Side-chain variants of a minibinder against a bacterial DUF4242 domain-containing protein

The site on this bacterial DUF4242 domain-containing protein posed a mixed chemical problem. Its N-terminal strand presented backbone groups able to form hydrogen bonds, while its side chains placed nonpolar surface beside charges of both signs. A 78-residue minibinder had to accommodate all of these in a small area.

Target sequence: MGDKVKKMLSRYFIERNIKDIASMDGDGRKKTSCHSNNVLFEMQQEGKHIQWEYSYIAEDKTFCFYLSDSVDLIYEHSQRSGFPVDRVCEVFDSIDPTTSGDRL

Starting binder sequence: MSLRERAALALARALRKNGLVIPYSEAKRVLREEIGMKSERDIRRMLDNMYRMVVEDMETGKDYTFYEKNGYFYLRQI

Modelled complex:
Amino acid sequence: MGDKVKKMLSRYFIERNIKDIASMDGDGRKKTSCHSNNVLFEMQQEGKHIQWEYSYIAEDKTFCFYLSDSVDLIYEHSQRSGFPVDRVCEVFDSIDPTTSGDRL
Amino acid sequence: MSLRERAALALARALRKNGLVIPYSEAKRVLREEIGMKSERDIRRMLDNMYRMVVEDMETGKDYTFYEKNGYFYLRQI
Repeated sequence: MGDKVKKMLSRYFIERNIKDIASMDGDGRKKTSCHSNNVLFEMQQEGKHIQWEYSYIAEDKTFCFYLSDSVDLIYEHSQRSGFPVDRVCEVFDSIDPTTSGDRL
Repeated sequence: MSLRERAALALARALRKNGLVIPYSEAKRVLREEIGMKSERDIRRMLDNMYRMVVEDMETGKDYTFYEKNGYFYLRQI
């Protein structure tokens, strides 16, 4: 019978200020990731479309990229996980060295 | 209907005909031949971002998304 396009998830950039996050060792990274994933799993069981793509860890902050139905779910994940949201904005596209088409 | 929406539906049709998995090369062929995309870079970008698309199976009401793993392209229930 077929499929219909239901939606296209938005991508969000999230900045979180977390003092001394870069000093976290591998076990800390695993525990932090598990905690985030557990919260996301609970939200997903409630029918909420939110997915973690990846994060970068700087000295005292993280830069995270999520896919979500809305920015409200980003804030809900923040409230439920305890991870801060200091800046959030929707991102629409990306560029890299191959975007030119000519050099690589 | 947008190019991305048309691409998602064409890929979903191909995936359902093939047990929800196709080679990545077949996914590219679908975009090139059925949608008419010509740029290899644009085709790659379309596929790399397809997991943002949520499609609903109209017979069951269940939601699916796309992903790529180890040279294969999939339709996965979410």

All structures and outcomes here came from computed predictions of the interface, and no affinity was measured. Each step made one or more swaps in the current lead, the best binder up to that point, beginning with the starting design.

The first step was V54→A, in the binder's second strand. The valine formed backbone hydrogen bonds with target K6 and K7 and lay against both, as well as target L9. The variant was a poorer predicted binder. It could not be placed reliably on the target, which suggested that alanine was too small to support the strand pairing.

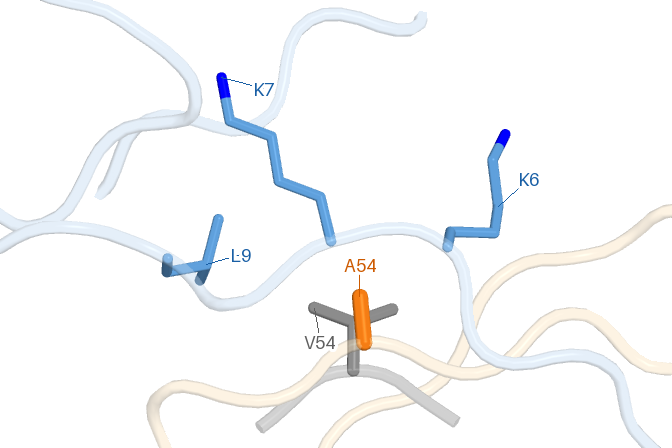
V54→A beside target K6, K7 and L9, with the old side chain in gray, the new one in orange and target residues in blue. Throughout, dashed lines are the polar contacts of just the one model drawn; the text follows the consensus of the predictions, so the two can differ.

M58→T altered a loop residue that rested on target G2, D3 and K4 and shared a backbone hydrogen bond with G2. Predicted affinity was essentially unchanged, and the swap was not kept. Threonine preserved those contacts and added a hydrogen bond to the G2 backbone, so methionine's length appeared dispensable.

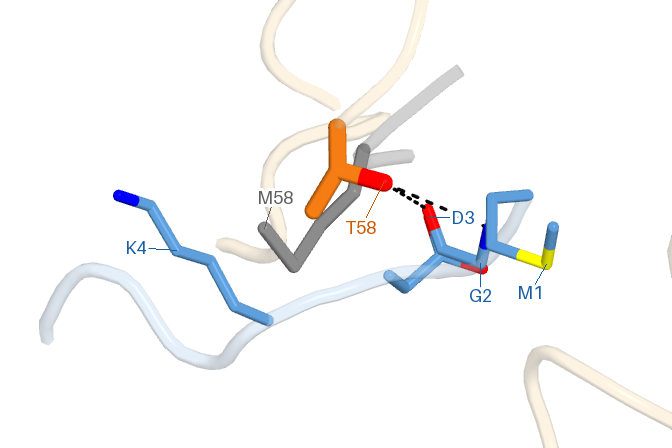
M58→T with target M1, G2, D3 and K4.

The third step combined A8→E and V55→E. The alanine, in the first helix, only grazed target V5, while the strand valine lay against target D3 and V5. The pair was predicted to bind more weakly. No dependable complex emerged. Either glutamate might have been poorly tolerated beside nonpolar V5, and the one at position 55 might also have repelled D3.

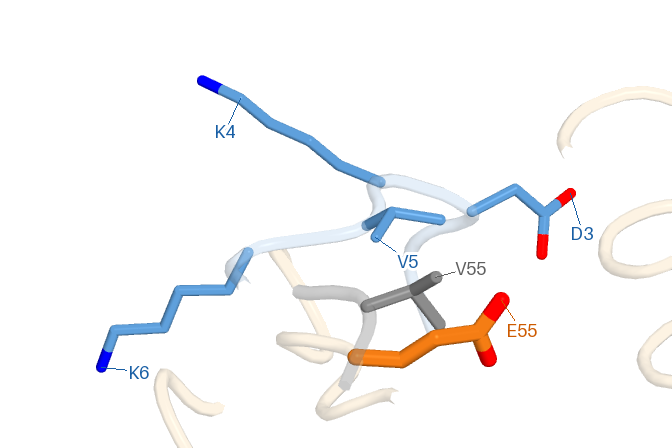
V55→E with target D3, K4, V5 and K6.

D57→N replaced a strand aspartate that sat near the like charge of target D3. The prediction hardly moved, leaving the current lead in place. Asparagine only brushed target G2 and D3, and any repulsion it relieved was probably minor.

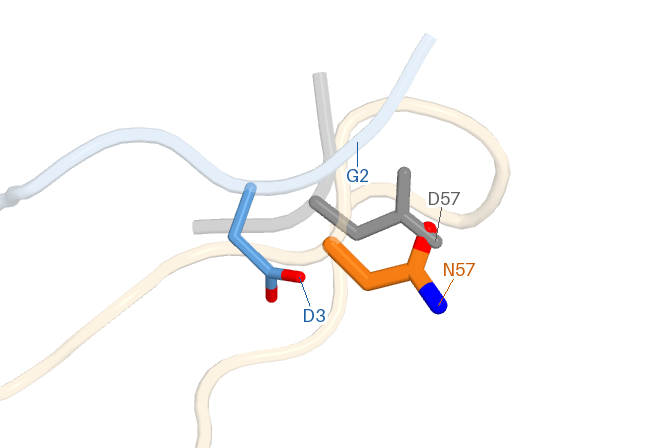
D57→N with target G2 and D3.

R52→P and M58→V were made together. The arginine, at the end of the third helix, touched target M8 and L67, hydrogen-bonded to the backbone of target L9 and lay near target R11; the methionine covered target G2 through K4. The variant was expected to bind about as well as the current lead and was not adopted. Proline kept the backbone-to-backbone bond and contacted target M8, L9 and L67, while valine retained the loop contacts and reached target M1. Both positions seemed to rely more on backbone bonding and general packing than on a particular side chain.

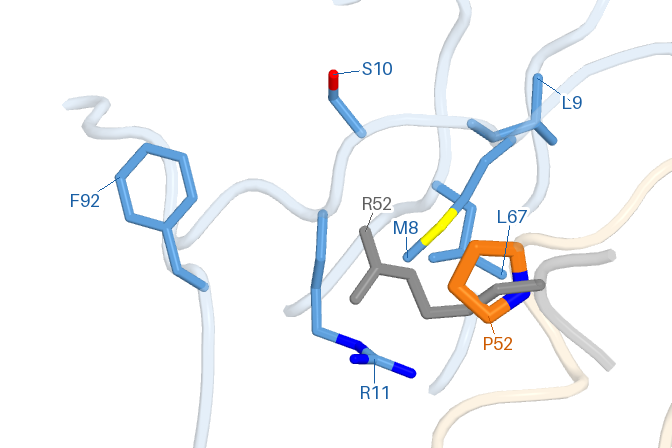
R52→P with target M8, L9, R11 and L67.

In the sixth step, R44→D reversed the charge of a third-helix residue that had no persistent partner on the target. There was neither a predicted gain nor a loss, and arginine stayed. The aspartate was equally unengaged, which probably accounted for the indifference.

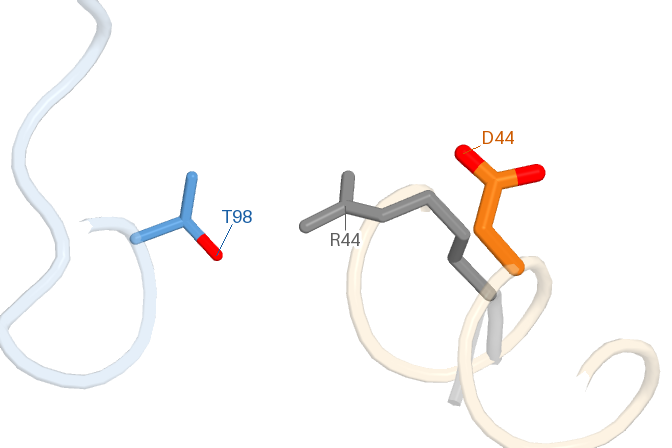
R44→D with target T98.

M53→H changed a strand methionine that nestled against target V5 and M8. Predicted affinity was lower. The binding geometry became uncertain, plausibly because a rigid, polar ring fitted these two nonpolar residues less well than a flexible methionine.

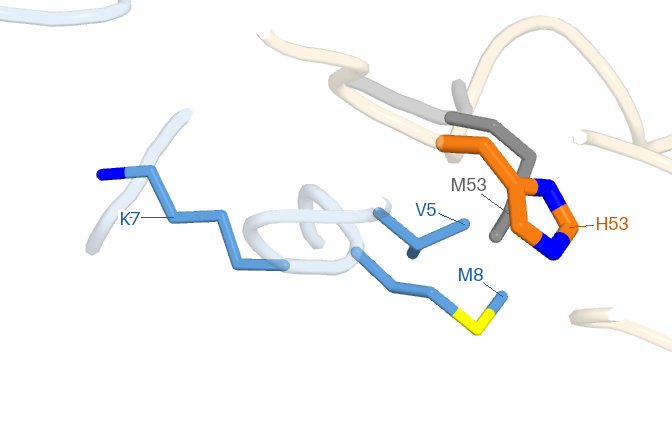
M53→H with target V5, K7 and M8.

The eighth step paired R41→K with E59→N. The helical arginine leaned on target T99, and the loop glutamate touched target M1 and hydrogen-bonded to its backbone. Predicted binding remained comparable, so neither swap was carried forward. Lysine bonded to the backbone of target T98, asparagine merely skimmed target M1 and G2, and binder R45 lost its bond to target S94. These peripheral polar contacts appeared to be exchangeable.

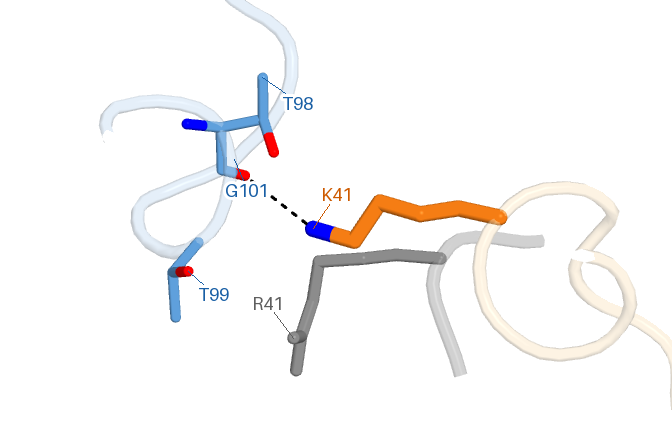
R41→K with target T98, T99 and G101.

Y51→K replaced a third-helix tyrosine that hydrogen-bonded to target E53 and lay against both E53 and target L67. The result was a large predicted gain, and this variant became the current lead. Lysine stayed in contact with both residues and formed a salt bridge with E53, while binder R41 gained a hydrogen bond to target T98. Pairing with the carboxylate evidently outweighed the cost of bringing a positive charge near target R11.

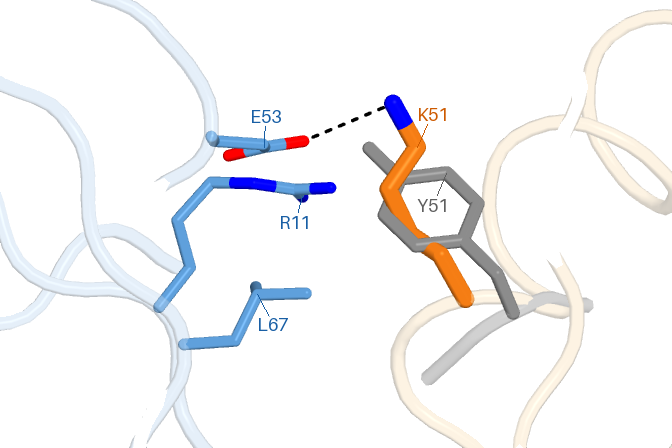
Y51→K with target R11, E53 and L67.

N49→I, in the same helix, changed an asparagine that had only glancing contact with target R11. Predicted affinity stayed level, and the current lead was retained. Isoleucine just reached target M8. Binder D48 gained a salt bridge with target R11, but binder R4, R41 and R45 each gave up a contact, so the changes may have cancelled.

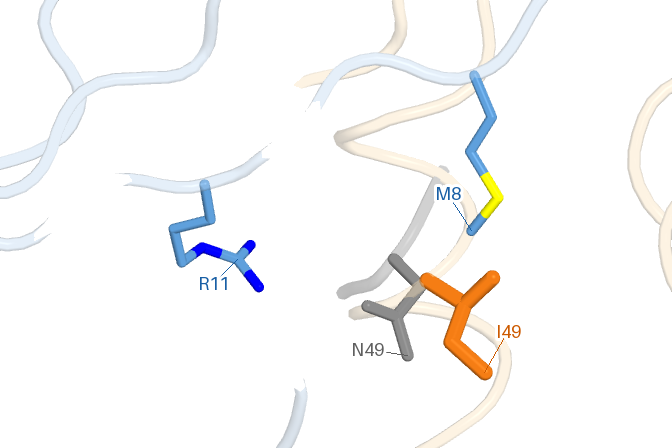
N49→I with target M8 and R11.

The eleventh step, D57→G, returned to the aspartate near target D3. This variant was expected to be a weaker binder. Glycine scarcely met target G2 and D3, and binder K51 and R52 lost contact with target L67 as new contacts formed with target R11. Since asparagine had removed the same charge harmlessly in the starting design, the likelier cause was glycine's flexibility loosening the strand.

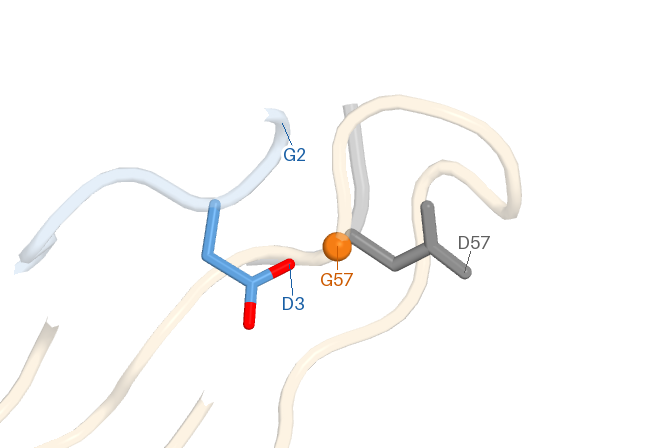
D57→G with target G2 and D3.

R16→H and R45→N replaced two helical arginines. The first formed a salt bridge with target D3; the second formed one with target D93 and bonded to the backbone of target S94. Together the swaps gave a predicted loss. Histidine still hydrogen-bonded to D3, but asparagine hardly reached D93 or S94. Losing the salt bridges was the probable cause, though their shares could not be separated.

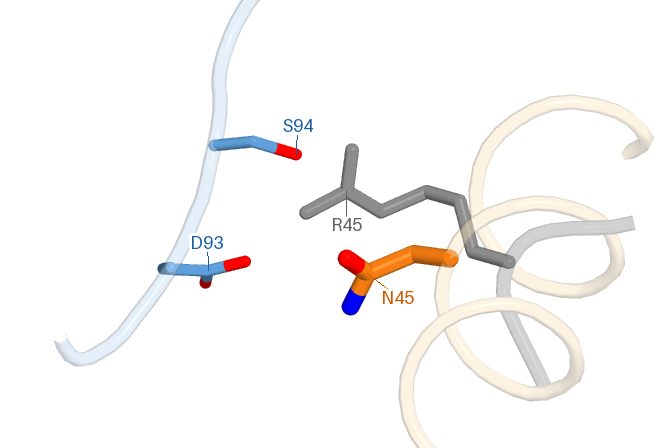
R45→N with target D93 and S94.

Next came E56→H with E59→V. In the current lead, binder E56 paired with the backbone of target K4, and binder E59 rested on target M1. The variant was predicted to bind more weakly. Histidine kept the backbone bond and touched target K6, valine made little contact, and binder A12 and V55 drew away from target D3 and V5, respectively. Removing two negative charges near a lysine-rich strand may have contributed, but neither swap was tested alone.

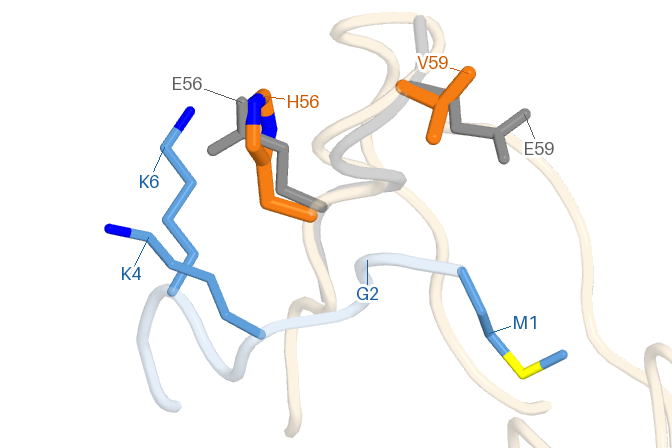
E56→H and E59→V with target M1, G2, K4 and K6.

The fourteenth step made L9→M and A12→L in the binder's first helix, where the leucine covered target D3, K4 and V5 and the alanine touched D3. Predicted affinity was lower than for the current lead. Methionine made only faint contact, the new leucine remained on D3, and binder K51 lost its salt bridge to target E53, although binder D48 gained one to target R11. The reshaped helix face may have shifted how the whole binder sat.

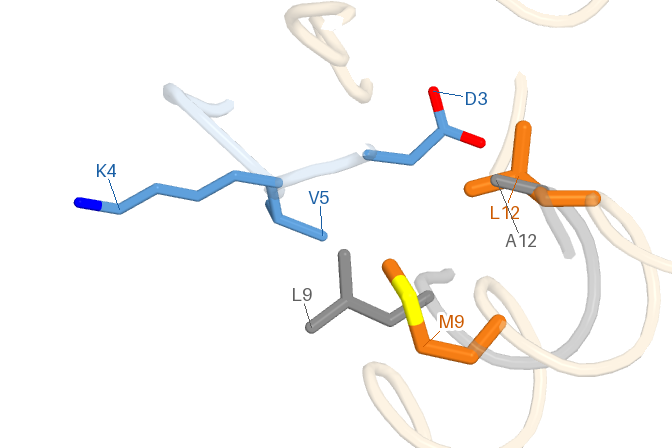
L9→M and A12→L with target D3, K4 and V5.

D48→F and N49→I changed neighbouring third-helix residues that each only grazed target R11. The variant was predicted to bind more tightly and became the current lead. Phenylalanine lay against target R11, D93 and S94 and made a backbone hydrogen bond to R11, while isoleucine settled on target M8. Binder R44 also gained a bond to target T98. Because N49→I alone had been neutral, the gain probably depended on the broad aromatic ring, possibly acting together with the isoleucine.

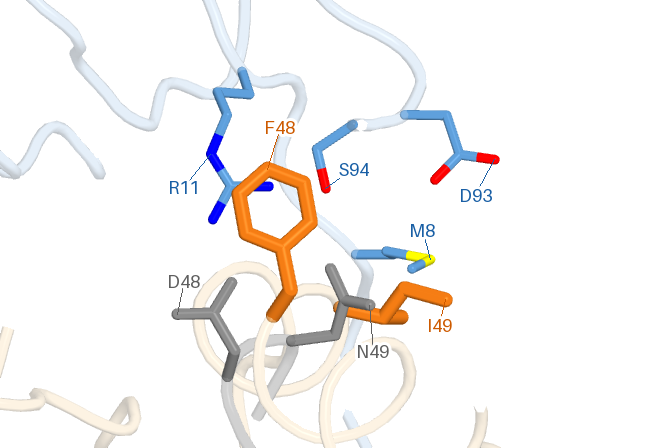
D48→F and N49→I with target M8, R11, D93 and S94.

R44→N was then combined with F66→S. The arginine now hydrogen-bonded to target T98, and the phenylalanine, in the third strand, lightly touched target Q51. A large predicted loss followed. Neither new residue held a target contact, and binder R4 and I49 both came off target M8. Position 44 had tolerated aspartate before it engaged T98, so the cause could have been that newer bond, a structural role for the phenylalanine, or both.

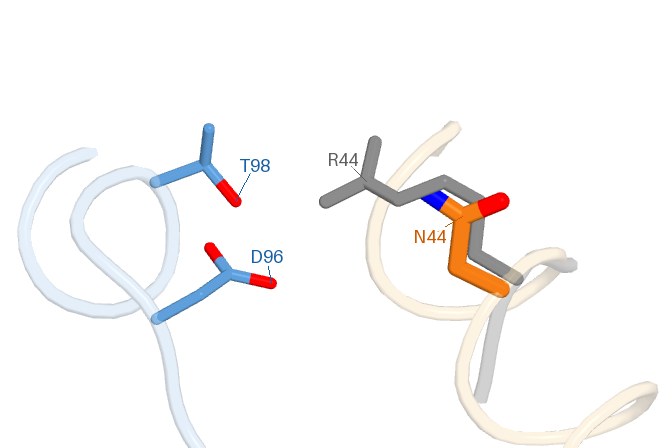
R44→N with target D96 and T98.

V54→E revisited the strand valine that lay against target K6, K7 and L9. The variant was a far poorer predicted binder. Glutamate kept the backbone pairing and hydrogen-bonded to target H49, but its packing against K6 was gone and binder D63 lost its contacts with H49. Taken with the alanine result, this suggested a need for valine's branched, nonpolar shape, even beside two lysines.

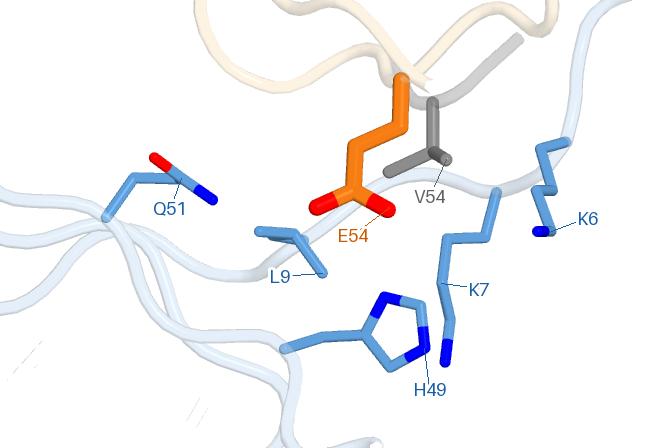
V54→E with target K6, K7, L9, H49 and Q51.

The best design overall carried Y51→K, D48→F and N49→I. Its interface was modelled with confidence, and it was expected to be a much stronger binder than the starting design.

Final binder sequence: MSLRERAALALARALRKNGLVIPYSEAKRVLREEIGMKSERDIRRMLFIMKRMVVEDMETGKDYTFYEKNGYFYLRQI

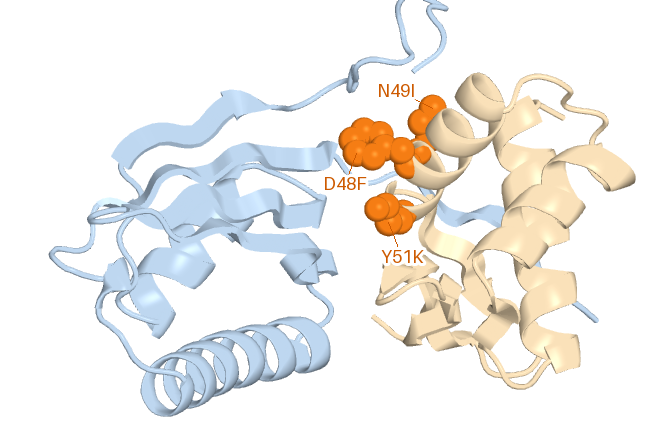
The whole final complex, with the target in pale blue, the binder in pale orange and the side chains that differ from the start as orange spheres.

The predictions favored a binder strand paired with the target's N-terminal backbone, with nonpolar side chains at binder M53, V54 and probably V55. In the binder's third helix, they favored lysine at 51 opposite target E53 and an aromatic ring at 48 against target R11, D93 and S94, accompanied by isoleucine at 49 on target M8. Paired swaps gave less specific support for keeping binder R16 and R45 opposite target D3 and D93, along with binder A8, L9, A12, R44, E56, E59 and F66. Binder positions 41, 52 and 58 tolerated the alternatives tried. The predictions disfavored shrinking the strand's nonpolar residues or making them polar or charged, placing glycine at 57, and removing both arginine salt bridges.